Engineer: The target is a bacterial 8-oxo-dGTP diphosphatase: MKFPVIPVSSGLIIQNNKVLIGLRSENDNGGGLWEFPGGKIEIDESSEEAVIRELNEELDIVVHKPKKVMQYLHRFKNLIYDIHFFEVISFKGSVKNKVHDELKWTDLASINNYNFISGDLLIIEGLINNPSLIKGLE

The starting design is an 86-residue minibinder: QESEEKEKLKEMAEIIIELIRRLLGGSKDAKEAIEELEDKKDDFEDLEDLKEEIKKIRKKLDLDDKEIKISFNASLSSIGLPFELQ

In silico complex, binder last:
């Protein structure tokens, strides 16, 4: 493999039949684009542990038993992201915005109104075309 | 056939090898698919040649798990090899 592979975990946080999306900070790579919250998987950390940690750090919630629903490789420039994507239905705490320029609860049907980072576009396509992947929105 | 085009096809094959390893683990069918791609990765002539090989491998892997199928197809789309689910 010529390109470094960077493992990441992110979550589809579901409450009241809506999903949480975050606007990336203008100071970050991908600033001005929306994302599903998450981050890099650290050394000796599982993808599940990473999504729990990242959602606590970014949103101040304590996630319980997130369910992995997709994993795919996404090439961006000279890097390959190994994206682990989780459904998050059960959590404690109230969502707080600690790192994003904006947080928004939206219907999945309205998700295409938002410009997402390229790494999340195939997640969105997968969810729209395969609603059975997600149990919290049925 | 230009050396740059062959290098791109080899890179795509290497990404697919990594995909099979990460998504399907060490199953016998996954190991065989990886070996076949390793053997051929320097020899693809064009994108259609690579697509035909990936089609054979998808059939061999018999991806019945919906989450795995969607994940596999998403990865292929991300590198310019979109396939429809069957």
């Amino acid at each position: 493999m010529k390109f470094p592979v960077i493992p990441v975990s992110s979550g589809l946080i579901i409450q009241n039949n809506k999903v949480l999306i975050g606007l990336r900070s203008e100071n970050d790579n991908g600033g001005g684009l929306w994302e599903f919250p998450g981050g890099k998987i650290e050394i000796d950390e599982s993808s599940e542990e990473a999504v729990i940690r990242e959602l606590n750090e970014e949103l101040d919630i304590v996630v319980h038993k997130p369910k992995k629903v997709m994993q795919y490789l996404h090439r961006f420039k000279n890097l390959i992201y190994d994206i682990h994507f989780f459904e998050v239905i059960s959590f404690k705490g109230s969502v707080k915005n600690k790192v994003h320029d904006e947080l928004k609860w939206t219907d999945l049907a309205s998700i295409n109104n938002y410009n997402f980072i390229s790494g999340d576009l195939l997640i969105i396509e997968g969810l729209i075309n395969n609603p059975s992947l997600i149990k919290g929105l049925e | 056939q230009e050396s740059e085009e062959k290098e791109k096809l080899k890179e795509m094959a290497e990404i697919i090898i990594e995909l099979i390893r990460r998504l399907l683990g060490g199953s016998k069918d996954a190991k065989e698919a990886i070996e076949e791609l390793e053997d051929k990765k320097d020899d693809f002539e064009d994108l259609e040649d690579l697509k035909e090989e990936i089609k054979k491998i998808r059939k061999k892997l018999d991806l019945d798990d919906k989450e795995i199928k969607i994940s596999f197809n998403a990865s292929l789309s991300s590198i310019g090899l979109p396939f429809e689910l069957q």

How does it sit?

Analyst: Binder helix 1 lays I15, E18 and L19 across target M1, V5, L73 and I80, while its E7, E11 and R22 form salt bridges with target K2, R75 and D82, respectively. On helix 4, S71, S75 and S78 hydrogen-bond to the backbone of the target's Q71–R75 strand, and E67 and I70 rest against target L133. Every structure and outcome here comes from computational prediction, not an assay.

Engineer: Does E67D improve binding, or is it a liability?

Analyst: It's a large predicted liability. Binder E67 leans on target L133, and aspartate leaves no reliable pose. The contacts don't explain why.

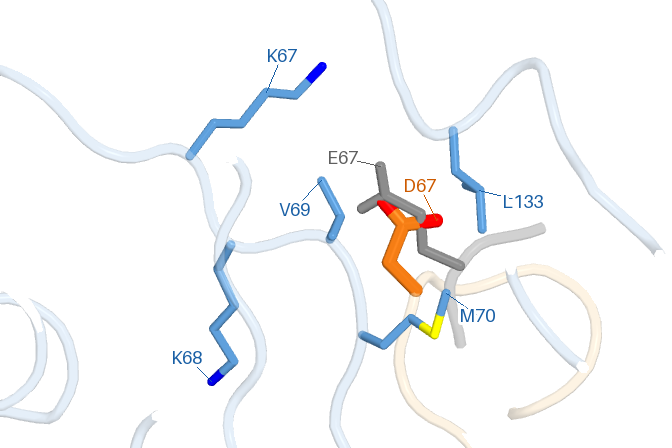
E67D near target V69, M70 and L133, with the old side chain gray, the new one orange and target residues blue. Throughout, dashed lines are the polar contacts of just the one model drawn; some don't hold up in repeat predictions, and the text doesn't count them.

Engineer: Should R22K go into affinity maturation?

Analyst: No; predicted binding falls sharply. Binder R22 lies against target V5 and pairs with D82, whereas the lysine variant cannot be placed confidently. Arginine's broad, hydrogen-bonding guanidinium probably matters beyond its charge.

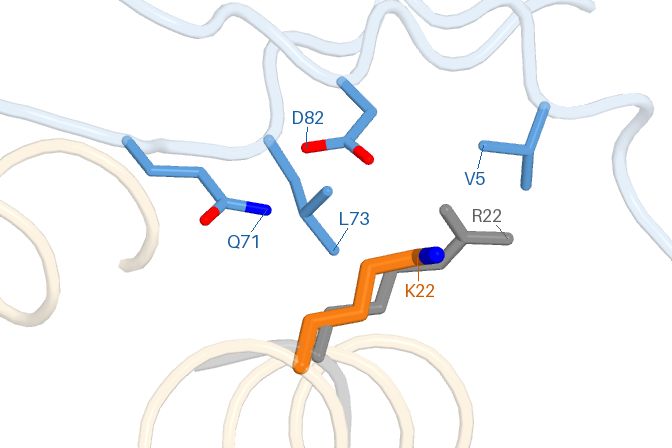
R22K beside target V5 and D82.

Engineer: Is E11R/E18N/L85I a help, a hindrance, or neither?

Analyst: A major predicted hindrance, with no dependable pose. Binder E11 pairs with target R75, which arginine might repel. But E18 also covers target M1, V5 and L73, so blame is uncertain. Binder loop residue L85 has no steady contact.

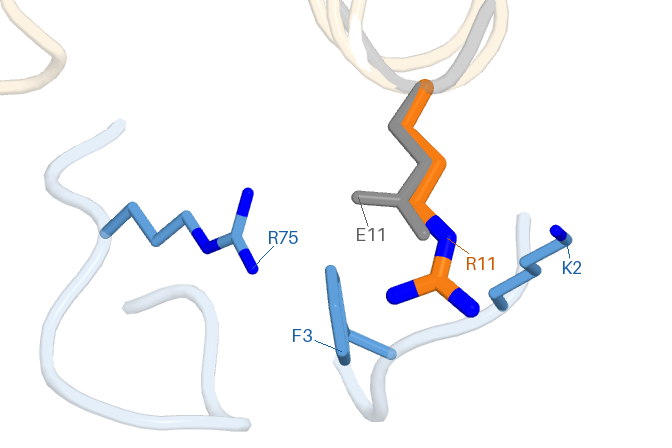
E11R overlaid on the earlier pose near target K2, F3 and R75.

Engineer: Is L19A deleterious?

Analyst: No; it is predicted to be advantageous and becomes the baseline. Alanine keeps leucine's contact with target L73, while binder S78 switches its hydrogen bond from target H74 to the L73 backbone. Less bulk may let the helices settle better.

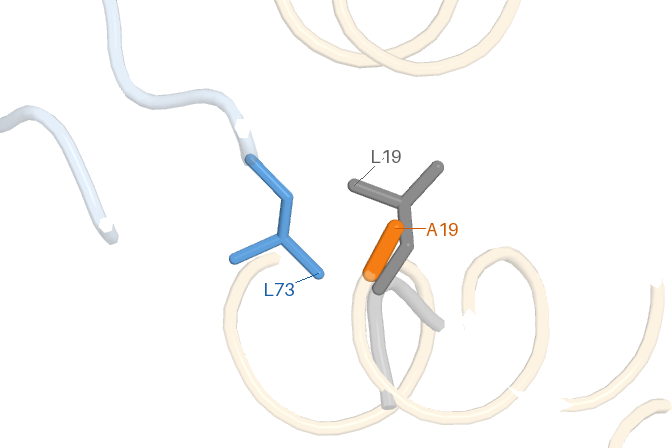
L19A against target L73.

Engineer: What is the expected outcome of A19L/R22H/S75W?

Analyst: Probably much weaker binding, with placement unresolved. This restores bulk against target L73 and replaces both the arginine paired with target D82 and the serine bonded to L73's backbone. Any could contribute.

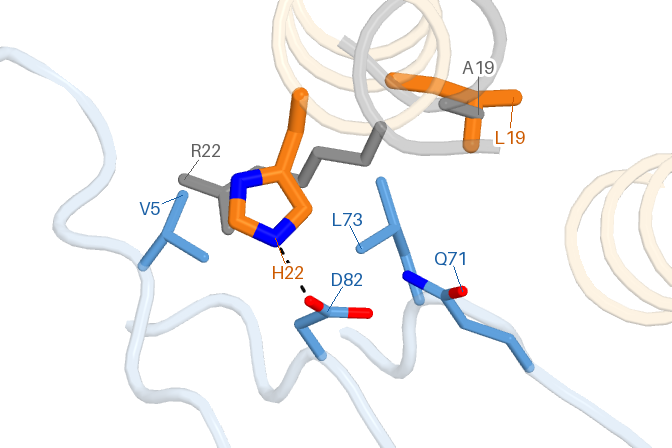
R22H and A19L near target L73 and D82.

Engineer: Is E7W/E18Y/L23V an improvement or a liability?

Analyst: A severe predicted liability, without a trustworthy pose. In the baseline, E7 pairs with target K2, E18 meets target M1 and L73, and L23 grazes target Q71. The aromatics remove charge and might crowd helix 1.

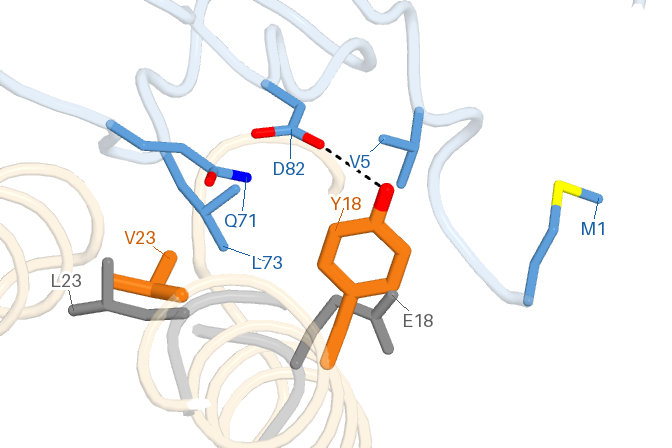
E18Y and L23V near target M1, Q71 and L73.

Engineer: Should E11K/I15V/I70T go forward?

Analyst: No; modelled binding drops steeply and the pose is uncertain. It reverses a charge beside target R75 and shrinks hydrophobic side chains against target I80 and L133, all plausible costs.

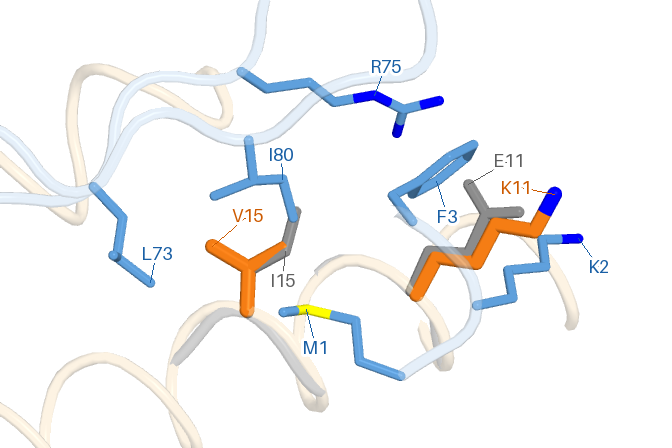
E11K and I15V overlaid on the earlier pose near target F3, R75 and I80.

Engineer: What's your verdict on K60I/E67N/I70Y?

Analyst: A predicted help, and the new baseline. Where I70 touches target N130 and L133, tyrosine packs against target M70, G126 and L133 and hydrogen-bonds to the L122 and G126 backbone. Binder E67 simply contacts target V69, whereas asparagine's amide bonds to the target backbone at V69 and L133. Position 60, on helix 3, has no steady contact either way. The new bonds probably help, though no mutation is isolated.

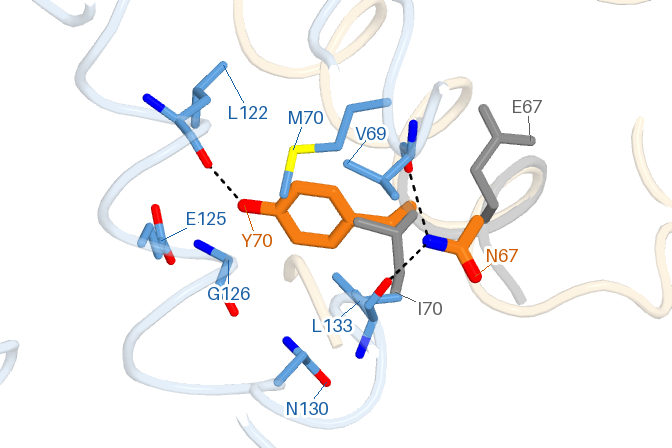
I70Y and E67N among target V69, M70, L122, G126 and L133.

Engineer: Is K8E/K66I/N73Y deleterious?

Analyst: No; it improves predicted binding and becomes the baseline. Previously unengaged positions join in: binder E8 forms a salt bridge with target R75, and Y73 hydrogen-bonds to target E125. Binder I66 loses lysine's bond to target S132 but stays against L133, a suitably nonpolar partner. Their contributions can't be separated.

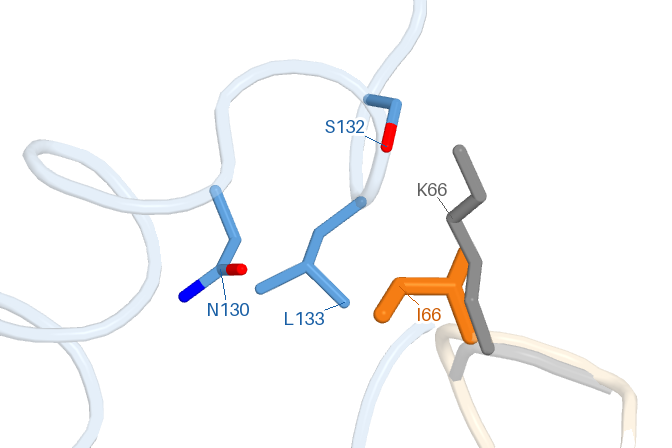
K66I beside target S132 and L133.

Engineer: What do you expect from L23I/S71G/P82E?

Analyst: Much weaker predicted binding, in a shifted pose. Glycine loses serine's bond to the target Q71 backbone and may loosen helix 4, where I66 and N67 also lose contacts. Binder I23 meets target Q71, and loop residue E82 only brushes target M70.

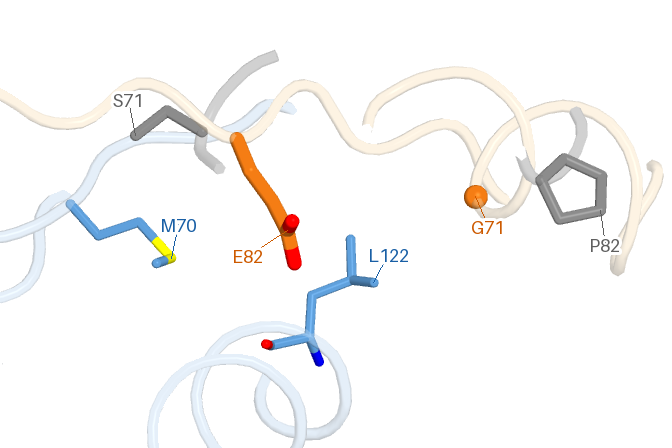
S71G and P82E near target M70 and L122, with the old binder overlaid on the new pose.

Engineer: Does E11D/L23I/L85F improve binding?

Analyst: It's about neutral in prediction, so the baseline stays. Glancing contacts become closer: D11 with target K2 and F3, including a K2 salt bridge, I23 with target Q71, and F85 with target N130. Lost packing at binder N67 and S71 may offset that.

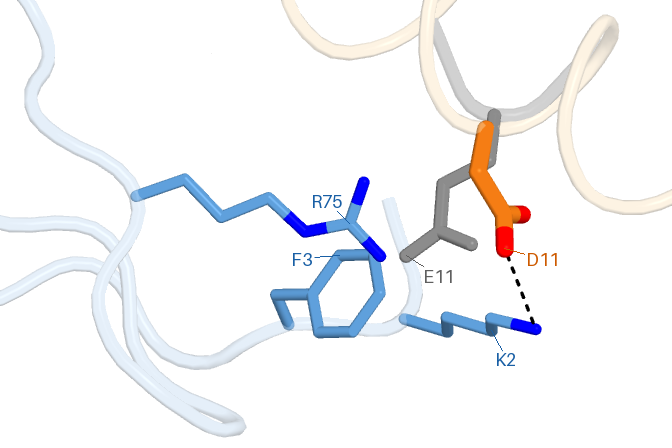
E11D near target K2, F3 and R75.

Engineer: Should R22H alone go into maturation?

Analyst: No; it badly undermines predicted binding. Histidine hydrogen-bonds to target D82 but gives up the salt bridge and the contacts with target V5 and Q71. Being shorter and mostly uncharged, it apparently cannot replace arginine.

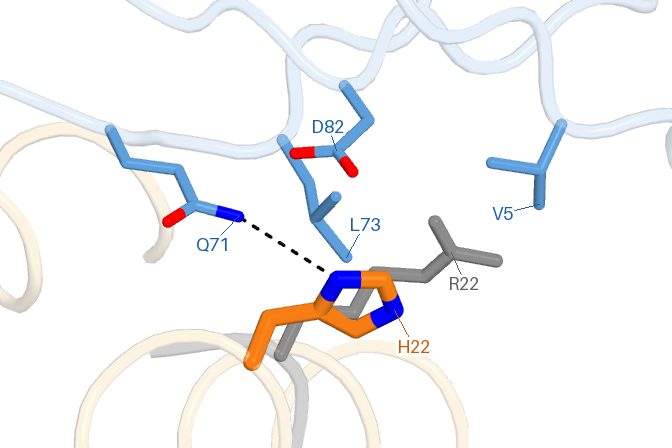
R22H beside target V5, Q71 and D82.

Engineer: Is E11N/I15V/A19L a help or a hindrance?

Analyst: A large predicted hindrance. N11 and V15 settle against target F3, but valine loses isoleucine's contacts with target M1 and R75. L19 still meets target L73, while binder R22 loses its bond to target Q71. Undoing L19A plausibly contributes.

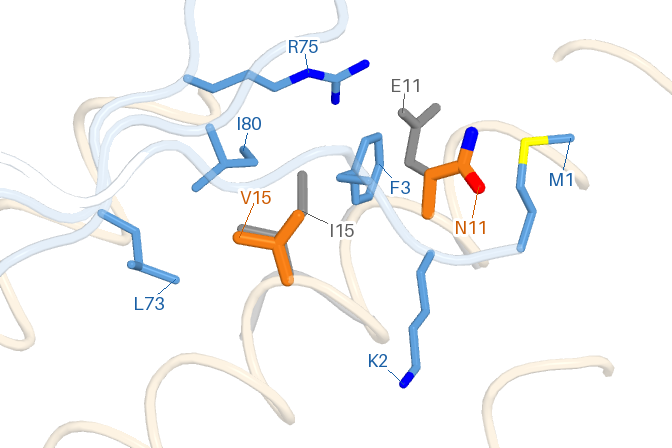
I15V and E11N near target M1, F3, R75 and I80.

Engineer: Is L23I alone deleterious?

Analyst: No, it is predicted to be roughly neutral, and isn't kept. Isoleucine sits against target Q71, which leucine only skims, but binder S71 loses its packing there, perhaps an even trade.

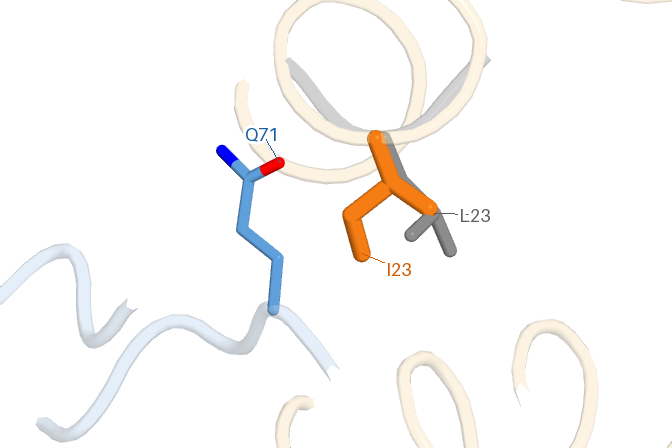
L23I beside target Q71.

Engineer: What is expected of E14M/S77G/S78I?

Analyst: Probably greatly diminished binding, with no reliable placement. Binder E14 only grazes target M1, but S77 contacts target L122, and S78 bonds to target H74 and the R75 backbone. Losing those serines may be the larger cost.

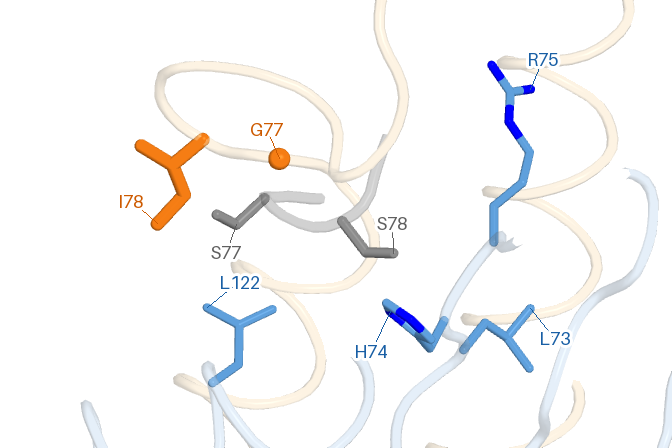
S78I and S77G overlaid on the earlier pose near target H74, R75 and L122.

Engineer: Does E14P/I66P/S78P improve binding?

Analyst: It's a serious predicted liability, leaving the pose unresolved. These positions meet target M1, L133 and H74, respectively, and all lie in helices, which proline may distort because it lacks a backbone hydrogen-bond donor.

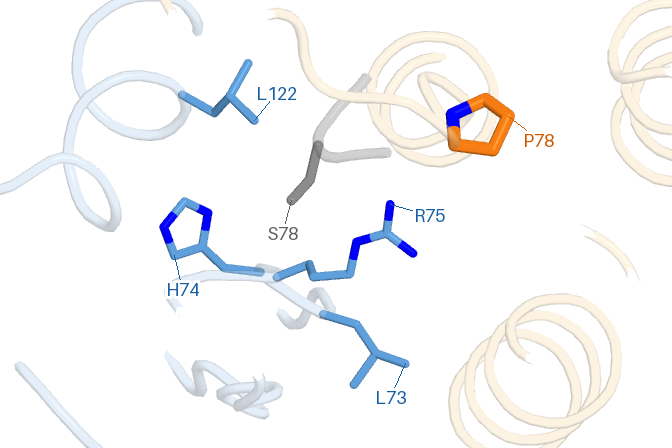
S78P overlaid on the earlier pose near target H74 and R75.

Engineer: Should E8Q/I66W/Y70I go forward?

Analyst: No; predicted binding is far poorer. Uncharged Q8 loses the salt bridge to target R75, and W66 meets target N130 instead of L133. Binder I70, lacking tyrosine's reach and hydroxyl, retains only target M70. This step can't apportion the damage.

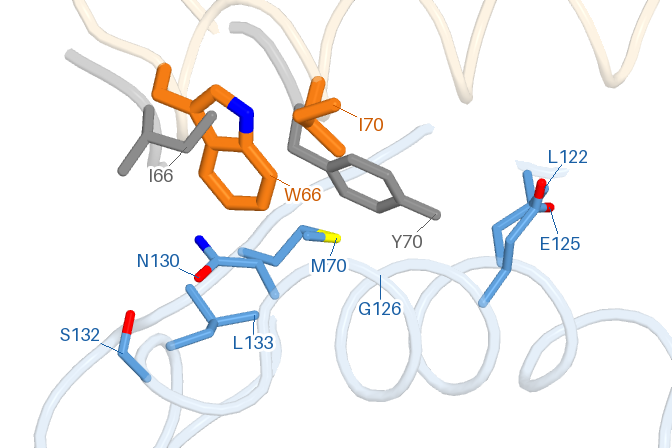
Y70I and I66W among target M70, G126, N130 and L133.

Engineer: Your verdict on I15V/E18Q/A74V?

Analyst: A strong hindrance to modelled binding. V15 only skims target M1, L73 and I80, and Q18 loses target L73. V74 keeps alanine's partners, target Y72 and L122, though its branching might fit poorly. No single cause is established.

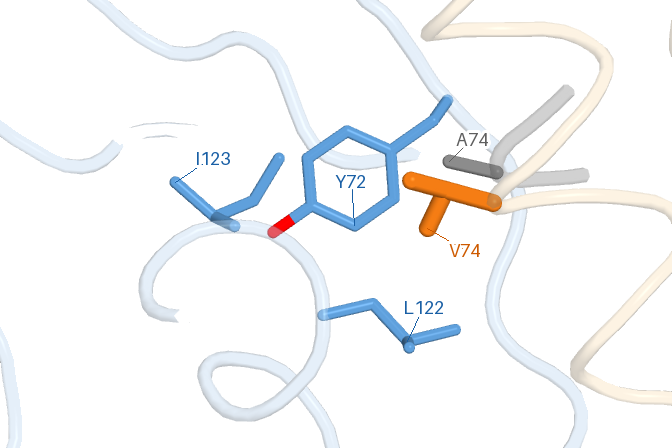
A74V against target Y72 and L122.

Engineer: Is S75F deleterious?

Analyst: Yes, severely so in prediction, with no convincing pose. Phenylalanine cannot make serine's hydrogen bond to the target L73 backbone, and its ring probably crowds the strand.

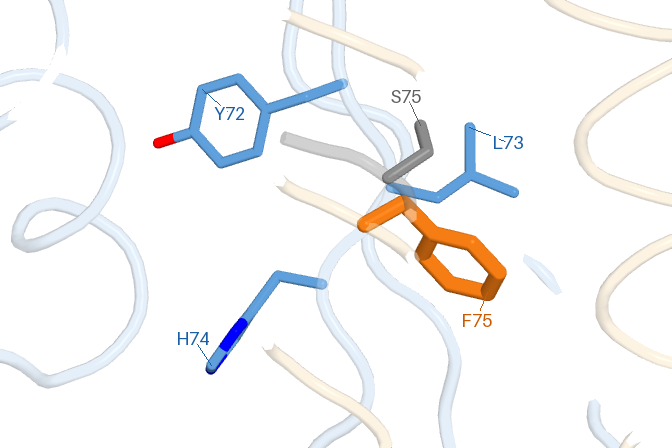
S75F beside target Y72, L73 and H74.

Engineer: Which design is best overall?

Analyst: The one carrying K8E/L19A/K60I/K66I/E67N/I70Y/N73Y, with far better predicted binding than the start and a confidently modelled interface: QESEEKEELKEMAEIIIEAIRRLLGGSKDAKEAIEELEDKKDDFEDLEDLKEEIKKIRKILDLDDINIKYSFYASLSSIGLPFELQ

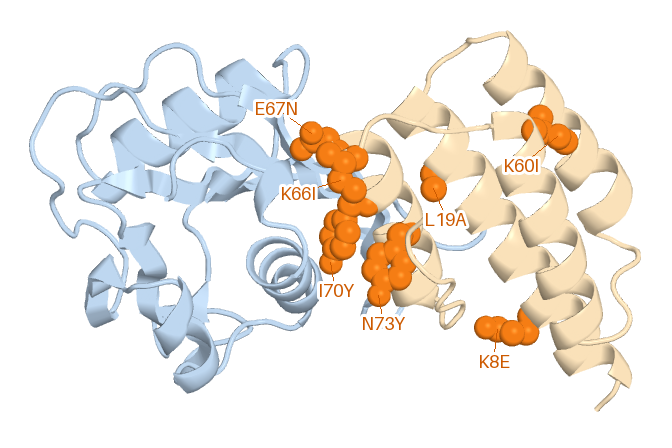
The final complex, with the target pale blue, the binder pale orange and mutated side chains as orange spheres.

Engineer: What does this target want from a binder?

Analyst: On helix 1, the predictions favor arginine at 22 facing target D82 and a small alanine at 19 against target L73. On helix 4, they favor serine at 75, bonding to the target's strand backbone. Single mutations support each of these.

Combined steps suggest keeping small hydrogen-bonding serines at 71 and 78, alanine at 74 and isoleucine at 15. They also favor Y70 and N67 reaching the target backbone, nonpolar I66 against target L133, Y73 bonding to target E125, and acidic E8 opposite target R75. Binder position 23 tolerates isoleucine without predicted gain.

The predictions argue against replacing R22, putting aspartate at 67, adding bulk along the target strand, or placing glycine or proline in the contacting helices.